# Nanobody variants against an ArsR family regulator

The target is an ArsR family transcriptional regulator from Halobacteria.

Target sequence: MTMTKPEQMRLQLPSDKLVLEKLTEGRNLAANIASDVDRSRNYINQRMAQLHDYRLVRKVGPIEGTGLYEITPKGVATLRLIDEYDEGPEFEKRVEERAELIDVRTIEIIDEGNDQA

Starting nanobody, numbered sequentially along its chain: EVQLLESGGGEVQPGGSLRLSCAASGFTFSSYWMIWYRQAPGKQREWVSTIKTDGKLFYAESVKGRFTISRDNAKNTLYLQMSSLRAEDTAVYYCAAEEEYDVFSIGGVPPKIQYWGQGTLVTVKP

Computed backbone of the complex, before any changes:
Amino acid sequence: MTMTKPEQMRLQLPSDKLVLEKLTEGRNLAANIASDVDRSRNYINQRMAQLHDYRLVRKVGPIEGTGLYEITPKGVATLRLIDEYDEGPEFEKRVEERAELIDVRTIEIIDEGNDQA
Amino acid sequence: EVQLLESGGGEVQPGGSLRLSCAASGFTFSSYWMIWYRQAPGKQREWVSTIKTDGKLFYAESVKGRFTISRDNAKNTLYLQMSSLRAEDTAVYYCAAEEEYDVFSIGGVPPKIQYWGQGTLVTVKP
């Protein structure tokens, strides 16, 4: 059964790292990120689509085409482990295990103390 | 100076139990995720278990139901209760600490603040 083959995550470094780093600062547009990291808009759009396919970023809002992205827990885990990156399936497995621990605060937390940060 | 000192390792028969301890100093223990890793001979270091600052517990699939992580913030001590030990559990076990962070409130790449102990050897006899 070939349908269960793990997706191989192939990053283009440093560009994918730079994109993910910008998204840790908050939701952003691919065009803004392209300007900030001094890369072409076409190239960053291509990379953003690939990062979305890897589930490292997600599109924000109900309307497709708004262009706004945010980083996912898997994306944060990827940055955390980036120095250990290789193209083998073991990197993605470590990223997925790490991602289970990470909260990305895209949901407003009511300020009553003891809430998760 | 941060210190993490593991103890409690030793030799045990298959099916046996051990309790590992990690005494921590030099940082605000209650503000850190506490983590166990292990490294078997010739293998990469492997995550075992995490206890977050809010008490949530996480385990690698290979140890679920056999290992229990806990912490005592008053004693600055992390524990790992290991039961039903198997030959594949033979490894050096490492205590680690990672500062809790909120990705969006720190702006940019989260700092990798991770302290490591020196390890304690667990050997499960054949």
């Amino acid at each position: 059964m070939t349908m269960t083959k793990p997706e191989q995550m192939r990053l283009q470094l440093p560009s994918d790292k730079l994109v993910l780093e910008k998204l840790t600062e908050g939701r952003n547009l691919a065009a803004n990120i392209a300007s900030d990291v001094d890369r072409s808009r076409n190239y960053i759009n291509q990379r953003m689509a690939q990062l979305h396919d890897y589930r490292l970023v997600r599109k924000v809002g109900p309307i497709e085409g708004t262009g706004l992205y945010e980083i996912t827990p898997k994306g944060v885990a990827t940055l955390r482990l980036i120095d250990e990156y290789d193209e083998g399936p073991e990197f993605e497995k470590r990223v997925e295990e790490r991602a289970e621990l990470i909260d990305v605060r895209t949901i407003e937390i009511i300020d009553e103390g003891n809430d998760q940060a | 100076e941060v210190q993490l000192l593991e103890s409690g390792g030793g030799e045990v028969q298959p099916g046996g139990s051990l309790r590992l301890s990690c005494a921590a100093s030099g940082f605000t223990f209650s503000s850190y995720w506490m983590i166990w890793y292990r490294q078997a001979p010739g293998k990469q270091r492997e995550w075992v278990s995490t206890i977050k600052t809010d008490g949530k517990l996480f385990y690698a699939e290979s140890v679920k139901g056999r290992f229990t992580i806990s912490r005592d913030n008053a004693k600055n001590t992390l524990y790992l209760q290991m039961s039903s030990l198997r030959a594949e559990d033979t490894a050096v076990y490492y205590c680690a600490a990672e500062e809790e962070y909120d990705v969006f409130s720190i702006g940019g790449v989260p700092p990798k603040i991770q302290y490591w102990g020196q390890g304690t050897l667990v050997t499960v006899k054949p």

All structures and outcomes here are computed rather than measured, so read every effect on binding as a prediction.

## Lys112→Arg

The starting design is the first reference. It has no reliable modelled placement on the target, so the partners of its CDR3 residue Lys112 are unknown. Does Lys112→Arg disrupt association with the target?

Yes, predicted association suffers. The mutant cannot be placed reliably either, so no contact explains why keeping the positive charge is not enough.

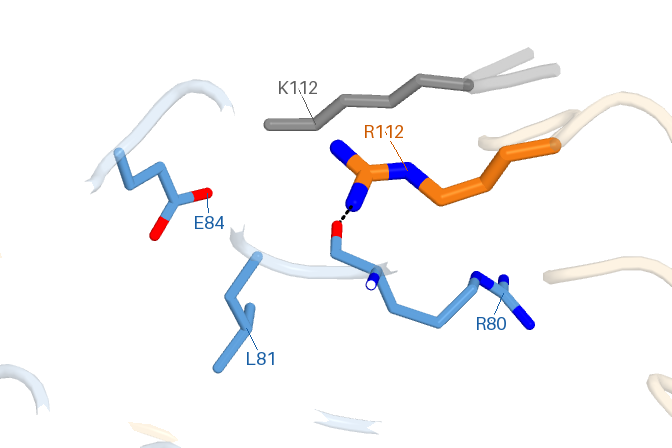
Binder change Lys112→Arg, with the old side chain in gray, the new one in orange, and target Arg80, Leu81 and Glu84 in blue. These views use one predicted model apiece and draw its polar contacts as dashes; a bond that most other predictions lack is treated as absent in the text.

## Trp33→Leu

Binder Trp33, in CDR1, also has no assignable contacts. Does the smaller side chain of Trp33→Leu compromise binding relative to the reference?

Yes, it compromises predicted binding. The complex remains uncertain, leaving the role of the aromatic ring unclear.

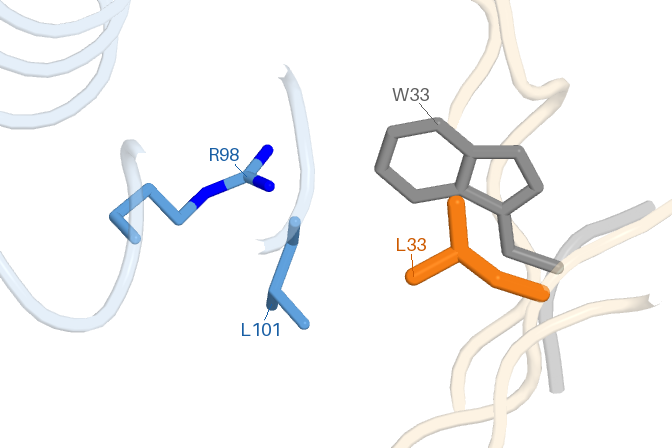
Trp33→Leu with target Arg98 and Leu101.

## Lys112→Asp

Lys112→Asp reverses the charge at a CDR3 position whose partners are unresolved. Where does this mutant land relative to the reference?

It is predicted to land below it, again without a dependable structure. Both arginine and aspartate trail lysine, so charge alone seems not to account for the preference.

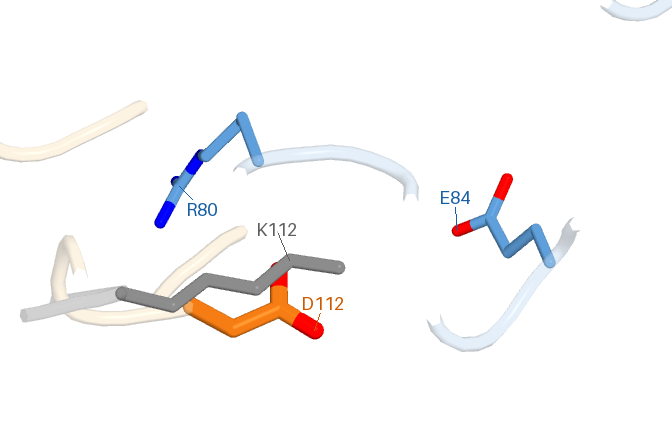
Lys112→Asp with target Arg80 and Glu84.

## Glu98→Trp

Binder Glu98 lies early in CDR3, its contacts unknown. Does Glu98→Trp, trading an acid for a bulky ring, undermine the reference?

Yes, the prediction is poorer. No trustworthy binding arrangement emerges to suggest why.

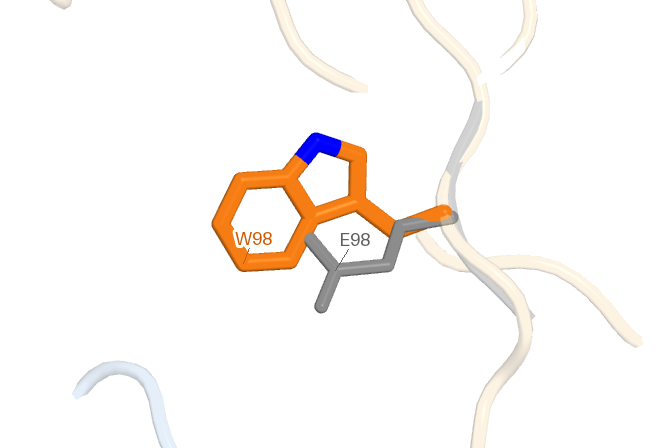
Glu98→Trp, with the old binder laid onto the new pose and no target residue near enough to draw.

## Val103→Ile

Val103→Ile adds one carbon to a CDR3 side chain with no established partners. Does it disrupt association?

No, predicted association is promoted, and this mutant becomes the reference. The binder now has a credible placement. Its Ile103 nestles among target Ile71, Thr72, Pro73, Val76, Ile102 and Val104, and forms backbone-to-backbone hydrogen bonds with target Asp103 and Arg105. The extra carbon probably fills this largely nonpolar pocket better, anchoring the loop.

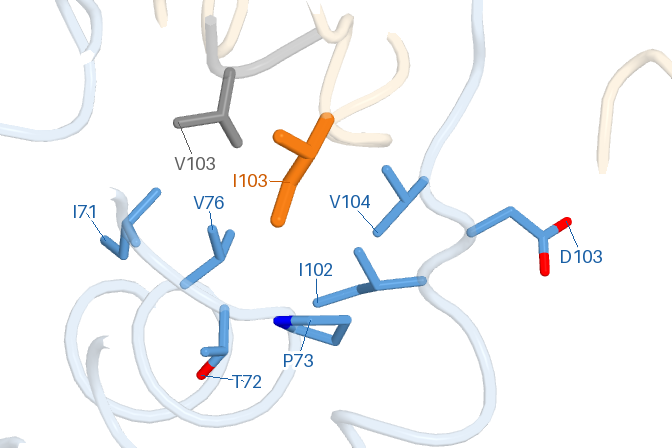
Val103→Ile, with the old binder laid onto the new pose, among target Ile71, Pro73, Val76, Ile102 and Val104.

## Ile106→Leu

Binder Ile106, in CDR3, rests against target Ile107. Does Ile106→Leu compromise binding?

No, it is a predicted improvement and is carried forward. Leu106 makes a main-chain hydrogen bond with target Arg27 in place of the old contact, and binder Phe58 gains contact with target Glu100. Moving the side-chain branch away from the backbone may let the loop settle more comfortably.

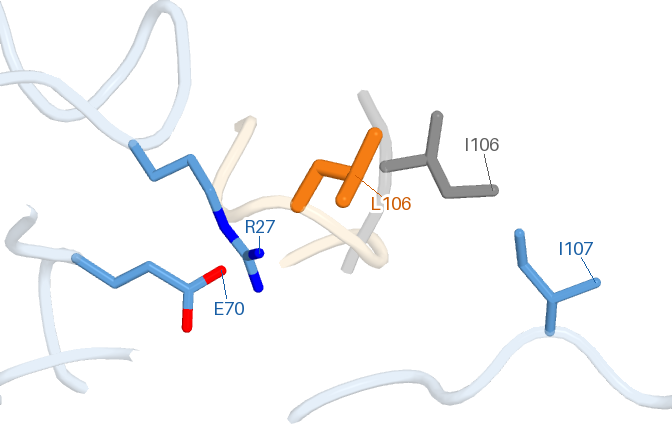
Ile106→Leu with target Arg27, Glu70 and Ile107.

## Asp102→Leu

Binder Asp102, in CDR3, lies against target Asp103 and Arg105. It forms a salt bridge with the arginine and, despite their like charges, a hydrogen bond to the aspartate's backbone. Where does Asp102→Leu land relative to the reference?

It falls far below in the prediction, and the placement becomes unreliable. Leucine's side chain can make neither polar interaction, which likely outweighs any relief of repulsion.

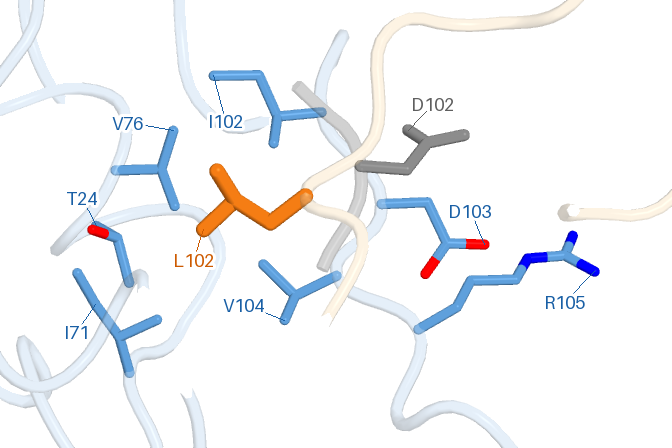
Asp102→Leu with target residues including Ile102, Asp103, Val104 and Arg105.

## Val109→Ser

Binder Val109, in CDR3, touches target Thr24 and Val76 and shares a backbone hydrogen bond with that threonine. Does Val109→Ser undermine what the reference does well?

Yes, it severely undermines predicted binding, leaving no clear docking arrangement. Serine could still make the backbone bond, so lost nonpolar packing is the likelier cause.

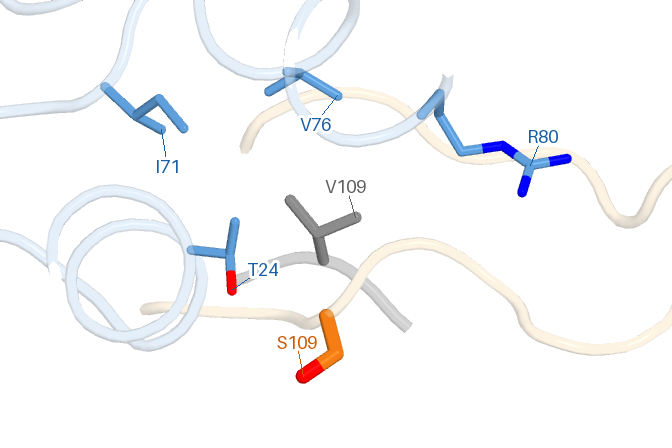
Val109→Ser with target Thr24, Ile71, Val76 and Arg80.

## Asp102→Glu

Asp102→Glu lengthens the binder acid that engages target Arg105 and the backbone of target Asp103. Does it disrupt association?

Yes, modelled association is badly disrupted, and the binder's position becomes uncertain. Since the charge is unchanged, the site appears to need aspartate's shorter reach as well.

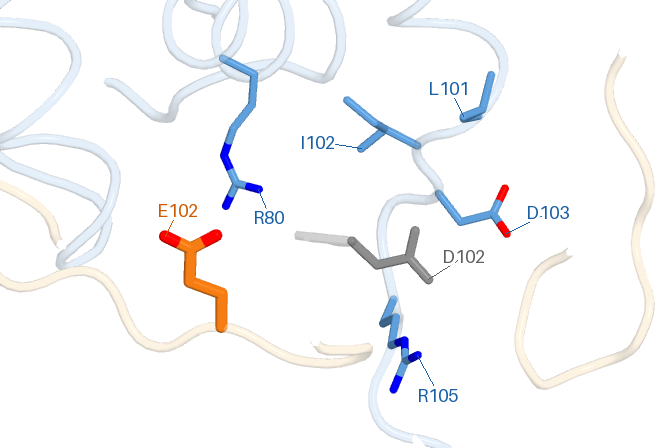
Asp102→Glu, laid onto the earlier design's pose, with target Arg80, Leu101, Ile102, Asp103 and Arg105.

## Ile103→Phe

Binder Ile103 occupies the pocket that includes target Ile71, Val76 and Val104. Does Ile103→Phe compromise binding?

Yes, predicted binding drops sharply, with no convincing complex. Valine seems too small for this pocket and phenylalanine too bulky or wrongly shaped.

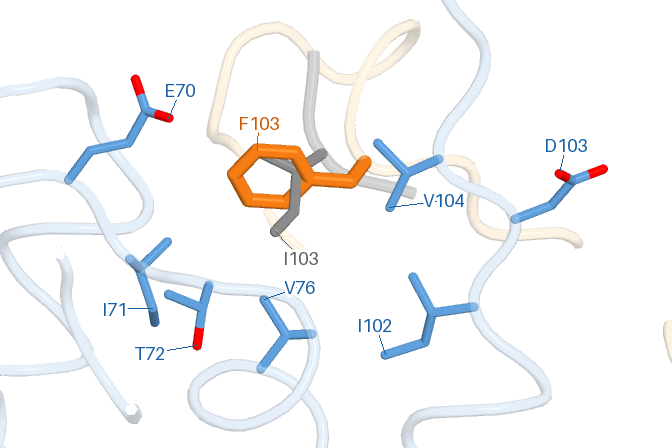
Ile103→Phe with target residues including Ile71, Thr72, Val76, Ile102 and Val104.

## Asp102→Tyr

Asp102→Tyr puts an aromatic ring where the binder makes polar contacts with target Asp103 and Arg105. Where does this mutant land?

It is computed to lie far below the reference and cannot be placed with confidence. As with leucine and glutamate, the likely problem is losing a short, acidic side chain.

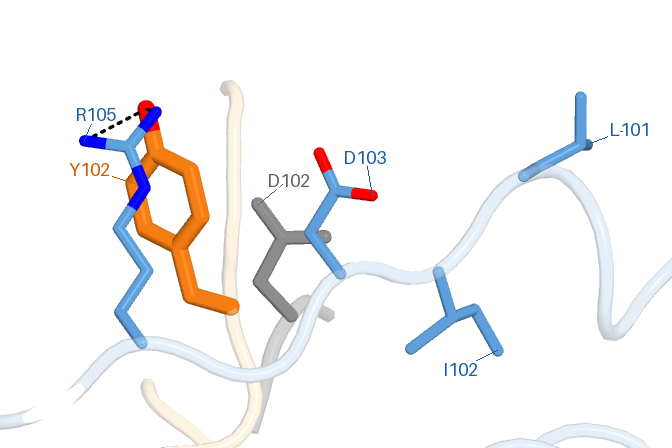
Asp102→Tyr with target Leu101, Ile102, Asp103 and Arg105.

## Leu106→Asp

Binder Leu106 pairs backbone to backbone with target Arg27. Does Leu106→Asp, bringing a negative charge near that arginine, undermine the reference?

Yes, expected binding is weaker. The backbone bond survives and the backbone of binder Ser105 gains a hydrogen bond to target Arg27, but no salt bridge forms. These contacts do not explain the decline.

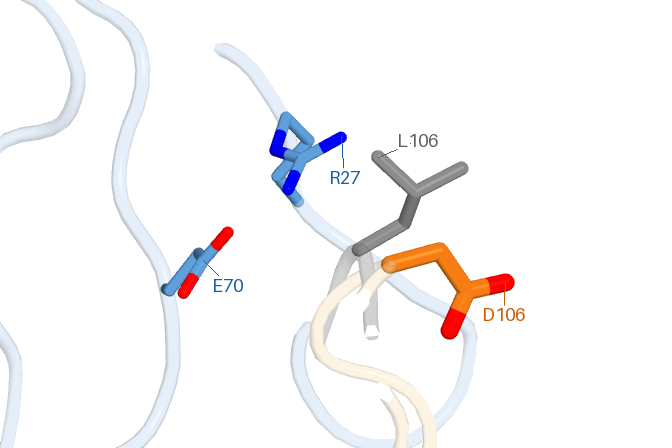
Leu106→Asp with target Arg27 and Glu70.

## Leu106→Pro

Leu106→Pro places a cyclic residue at the same link between CDR3 and target Arg27. Does it disrupt association?

Yes, predicted association is greatly disrupted, and no reliable placement remains. Proline lacks an amide hydrogen and restricts the backbone, and either feature could spoil the loop's fit.

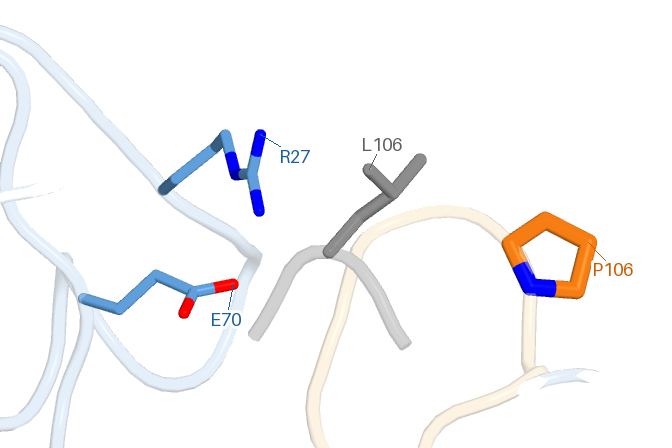
Leu106→Pro, laid onto the earlier design's pose, with target Arg27 and Glu70.

## Gly108→Ile

Binder Gly108, in CDR3, only grazes target Thr24, Glu25 and Gly26. Does Gly108→Ile compromise binding?

No, it is a large predicted improvement, and the mutant becomes the reference. Ile108 brushes the same residues just as lightly, while binder Ser105 gains a hydrogen bond to the backbone of target Ile107. Direct packing does not explain the gain; replacing a flexible glycine may steady the loop in a favorable shape.

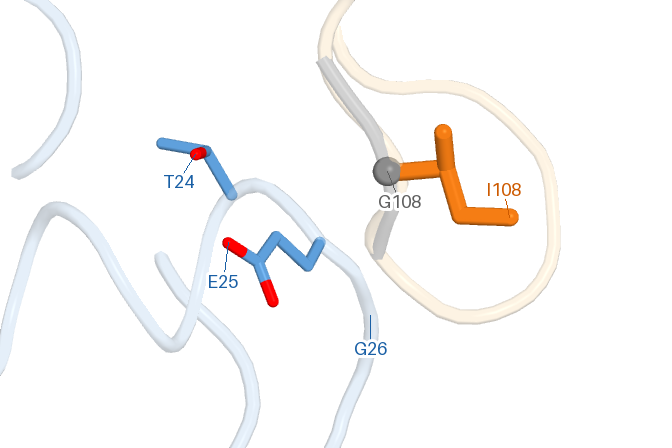
Gly108→Ile with target Thr24, Glu25 and Gly26.

## Asp102→Tyr alongside Ile108

In the updated reference, binder Asp102 still bonds to target Asp103 and Arg105. Where does Asp102→Tyr land in this setting?

The prediction puts it far below the reference, this time with an interpretable structure. Tyr102 touches both target residues but makes neither the hydrogen bond nor the salt bridge. The bridges from binder Lys56 to target Asp103 and from binder Glu100 to target Arg105 also vanish, and binder Ile103 loses target Ile71.

Binder Trp33 now meets target Leu101, and binder Glu98 and Pro110 bond to target Arg80, but these gains do not compensate. Aspartate appears to organize a wider polar network.

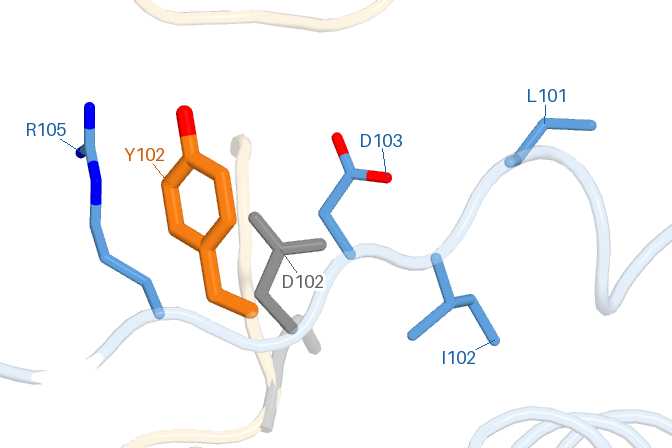
Asp102→Tyr beside target Leu101, Ile102, Asp103 and Arg105.

## Lys52→Leu

Binder Lys52, in CDR2, forms a salt bridge with target Asp103 and a hydrogen bond to the backbone of target Leu101. Does Lys52→Leu undermine the reference?

Yes, predicted binding is much poorer and the docking becomes doubtful. Both interactions need lysine's amino group, so its loss is the probable cause.

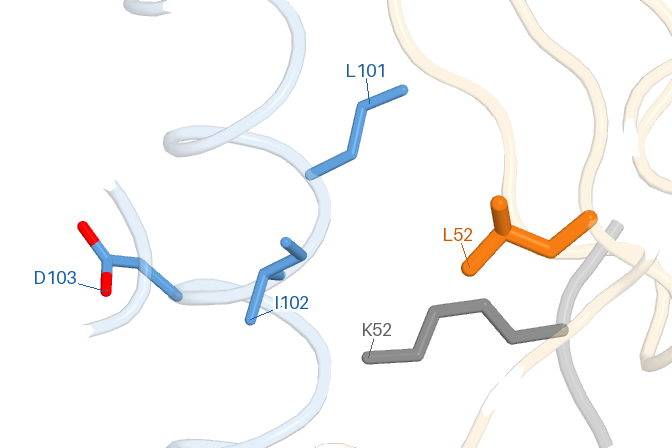
Lys52→Leu with target Leu101, Ile102 and Asp103.

## Tyr101→Asp

Binder Tyr101, in CDR3, leans on target Val76, Arg80 and Ile102. Does Tyr101→Asp disrupt association?

Yes, computed association is severely disrupted. Asp101 forms salt bridges with target Arg80 and Arg98, and binder Trp33 reaches target Leu101, but the ring's packing is gone and binder Lys112 sits near the like charge of target Arg80. Salt bridges seem a poor substitute for covering this nonpolar patch.

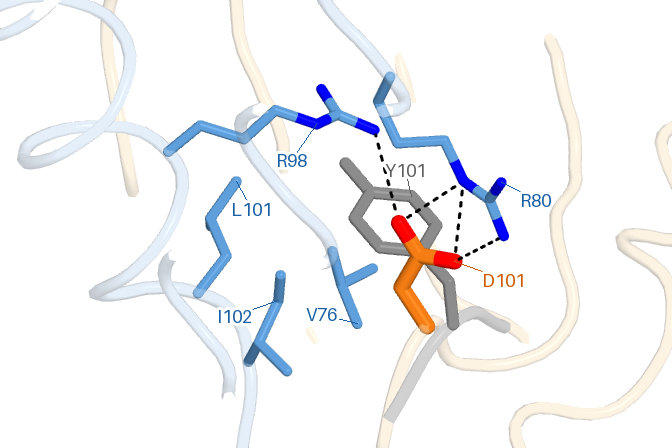
Tyr101→Asp with target Val76, Arg80, Arg98, Leu101 and Ile102.

## Gly107→Arg

Binder Gly107, in CDR3, skims target Leu23, Thr24, Gly26, Arg27, Glu70 and Ile71. Does Gly107→Arg compromise binding?

Yes, it heavily compromises predicted binding, and the complex is no longer well defined. With so many neighbors, there is probably no room for a long side chain.

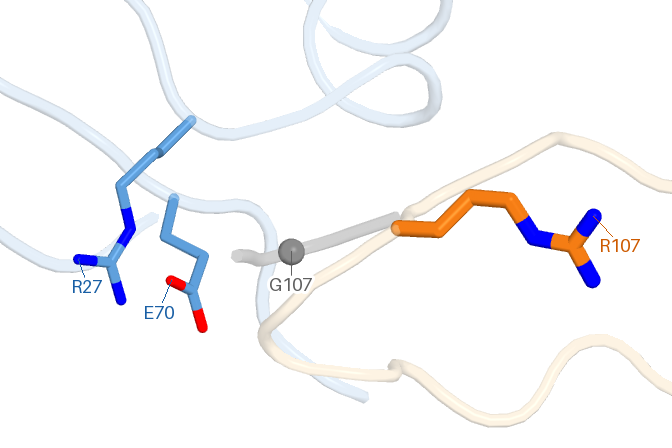
Gly107→Arg, laid onto the earlier design's pose, with target Arg27 and Glu70.

## Val103→Ile/Ile106→Leu/Gly108→Ile

The best design combines these three changes. It is predicted to bind far better than the start, with a confidently modelled interface.

Its sequence: EVQLLESGGGEVQPGGSLRLSCAASGFTFSSYWMIWYRQAPGKQREWVSTIKTDGKLFYAESVKGRFTISRDNAKNTLYLQMSSLRAEDTAVYYCAAEEEYDIFSLGIVPPKIQYWGQGTLVTVKP

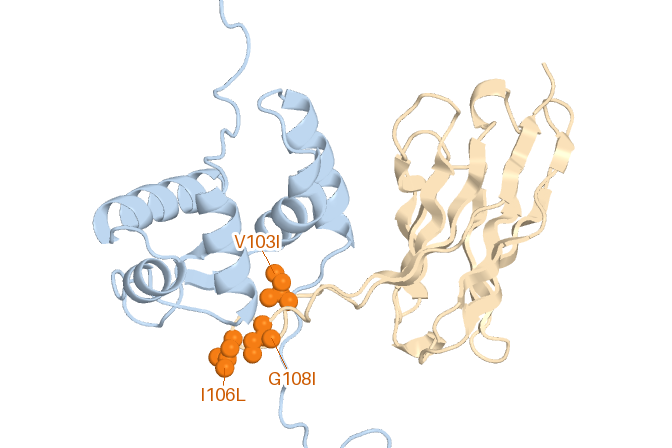
The whole final complex, with the target in pale blue, the binder in pale orange, and side chains that differ from the start as orange spheres.

The predictions favor a binder whose CDR3 pairs with the target backbone at Asp103 and Arg105 on one side and at Thr24 and Arg27 on the other. Binder Ile103 fills the central pocket, while binder Tyr101 and Val109 cover nonpolar surface around target Val76. Leucine is the best residue tried at binder position 106, and isoleucine is much preferred to glycine at 108, perhaps for loop shape.

The favored polar contacts are a short acid at binder position 102, facing target Arg105, and a lysine at binder position 52, facing target Asp103. Binder Lys56 and Glu100 add salt bridges and binder Trp47, Thr50 and Phe58 add packing, though no mutant tests them.

Within the binder, the predictions argue against replacing Asp102 or Lys52, a smaller or aromatic residue at 103, small polar residues at 101 or 109, proline or aspartate at 106, and a bulky residue such as arginine at 107.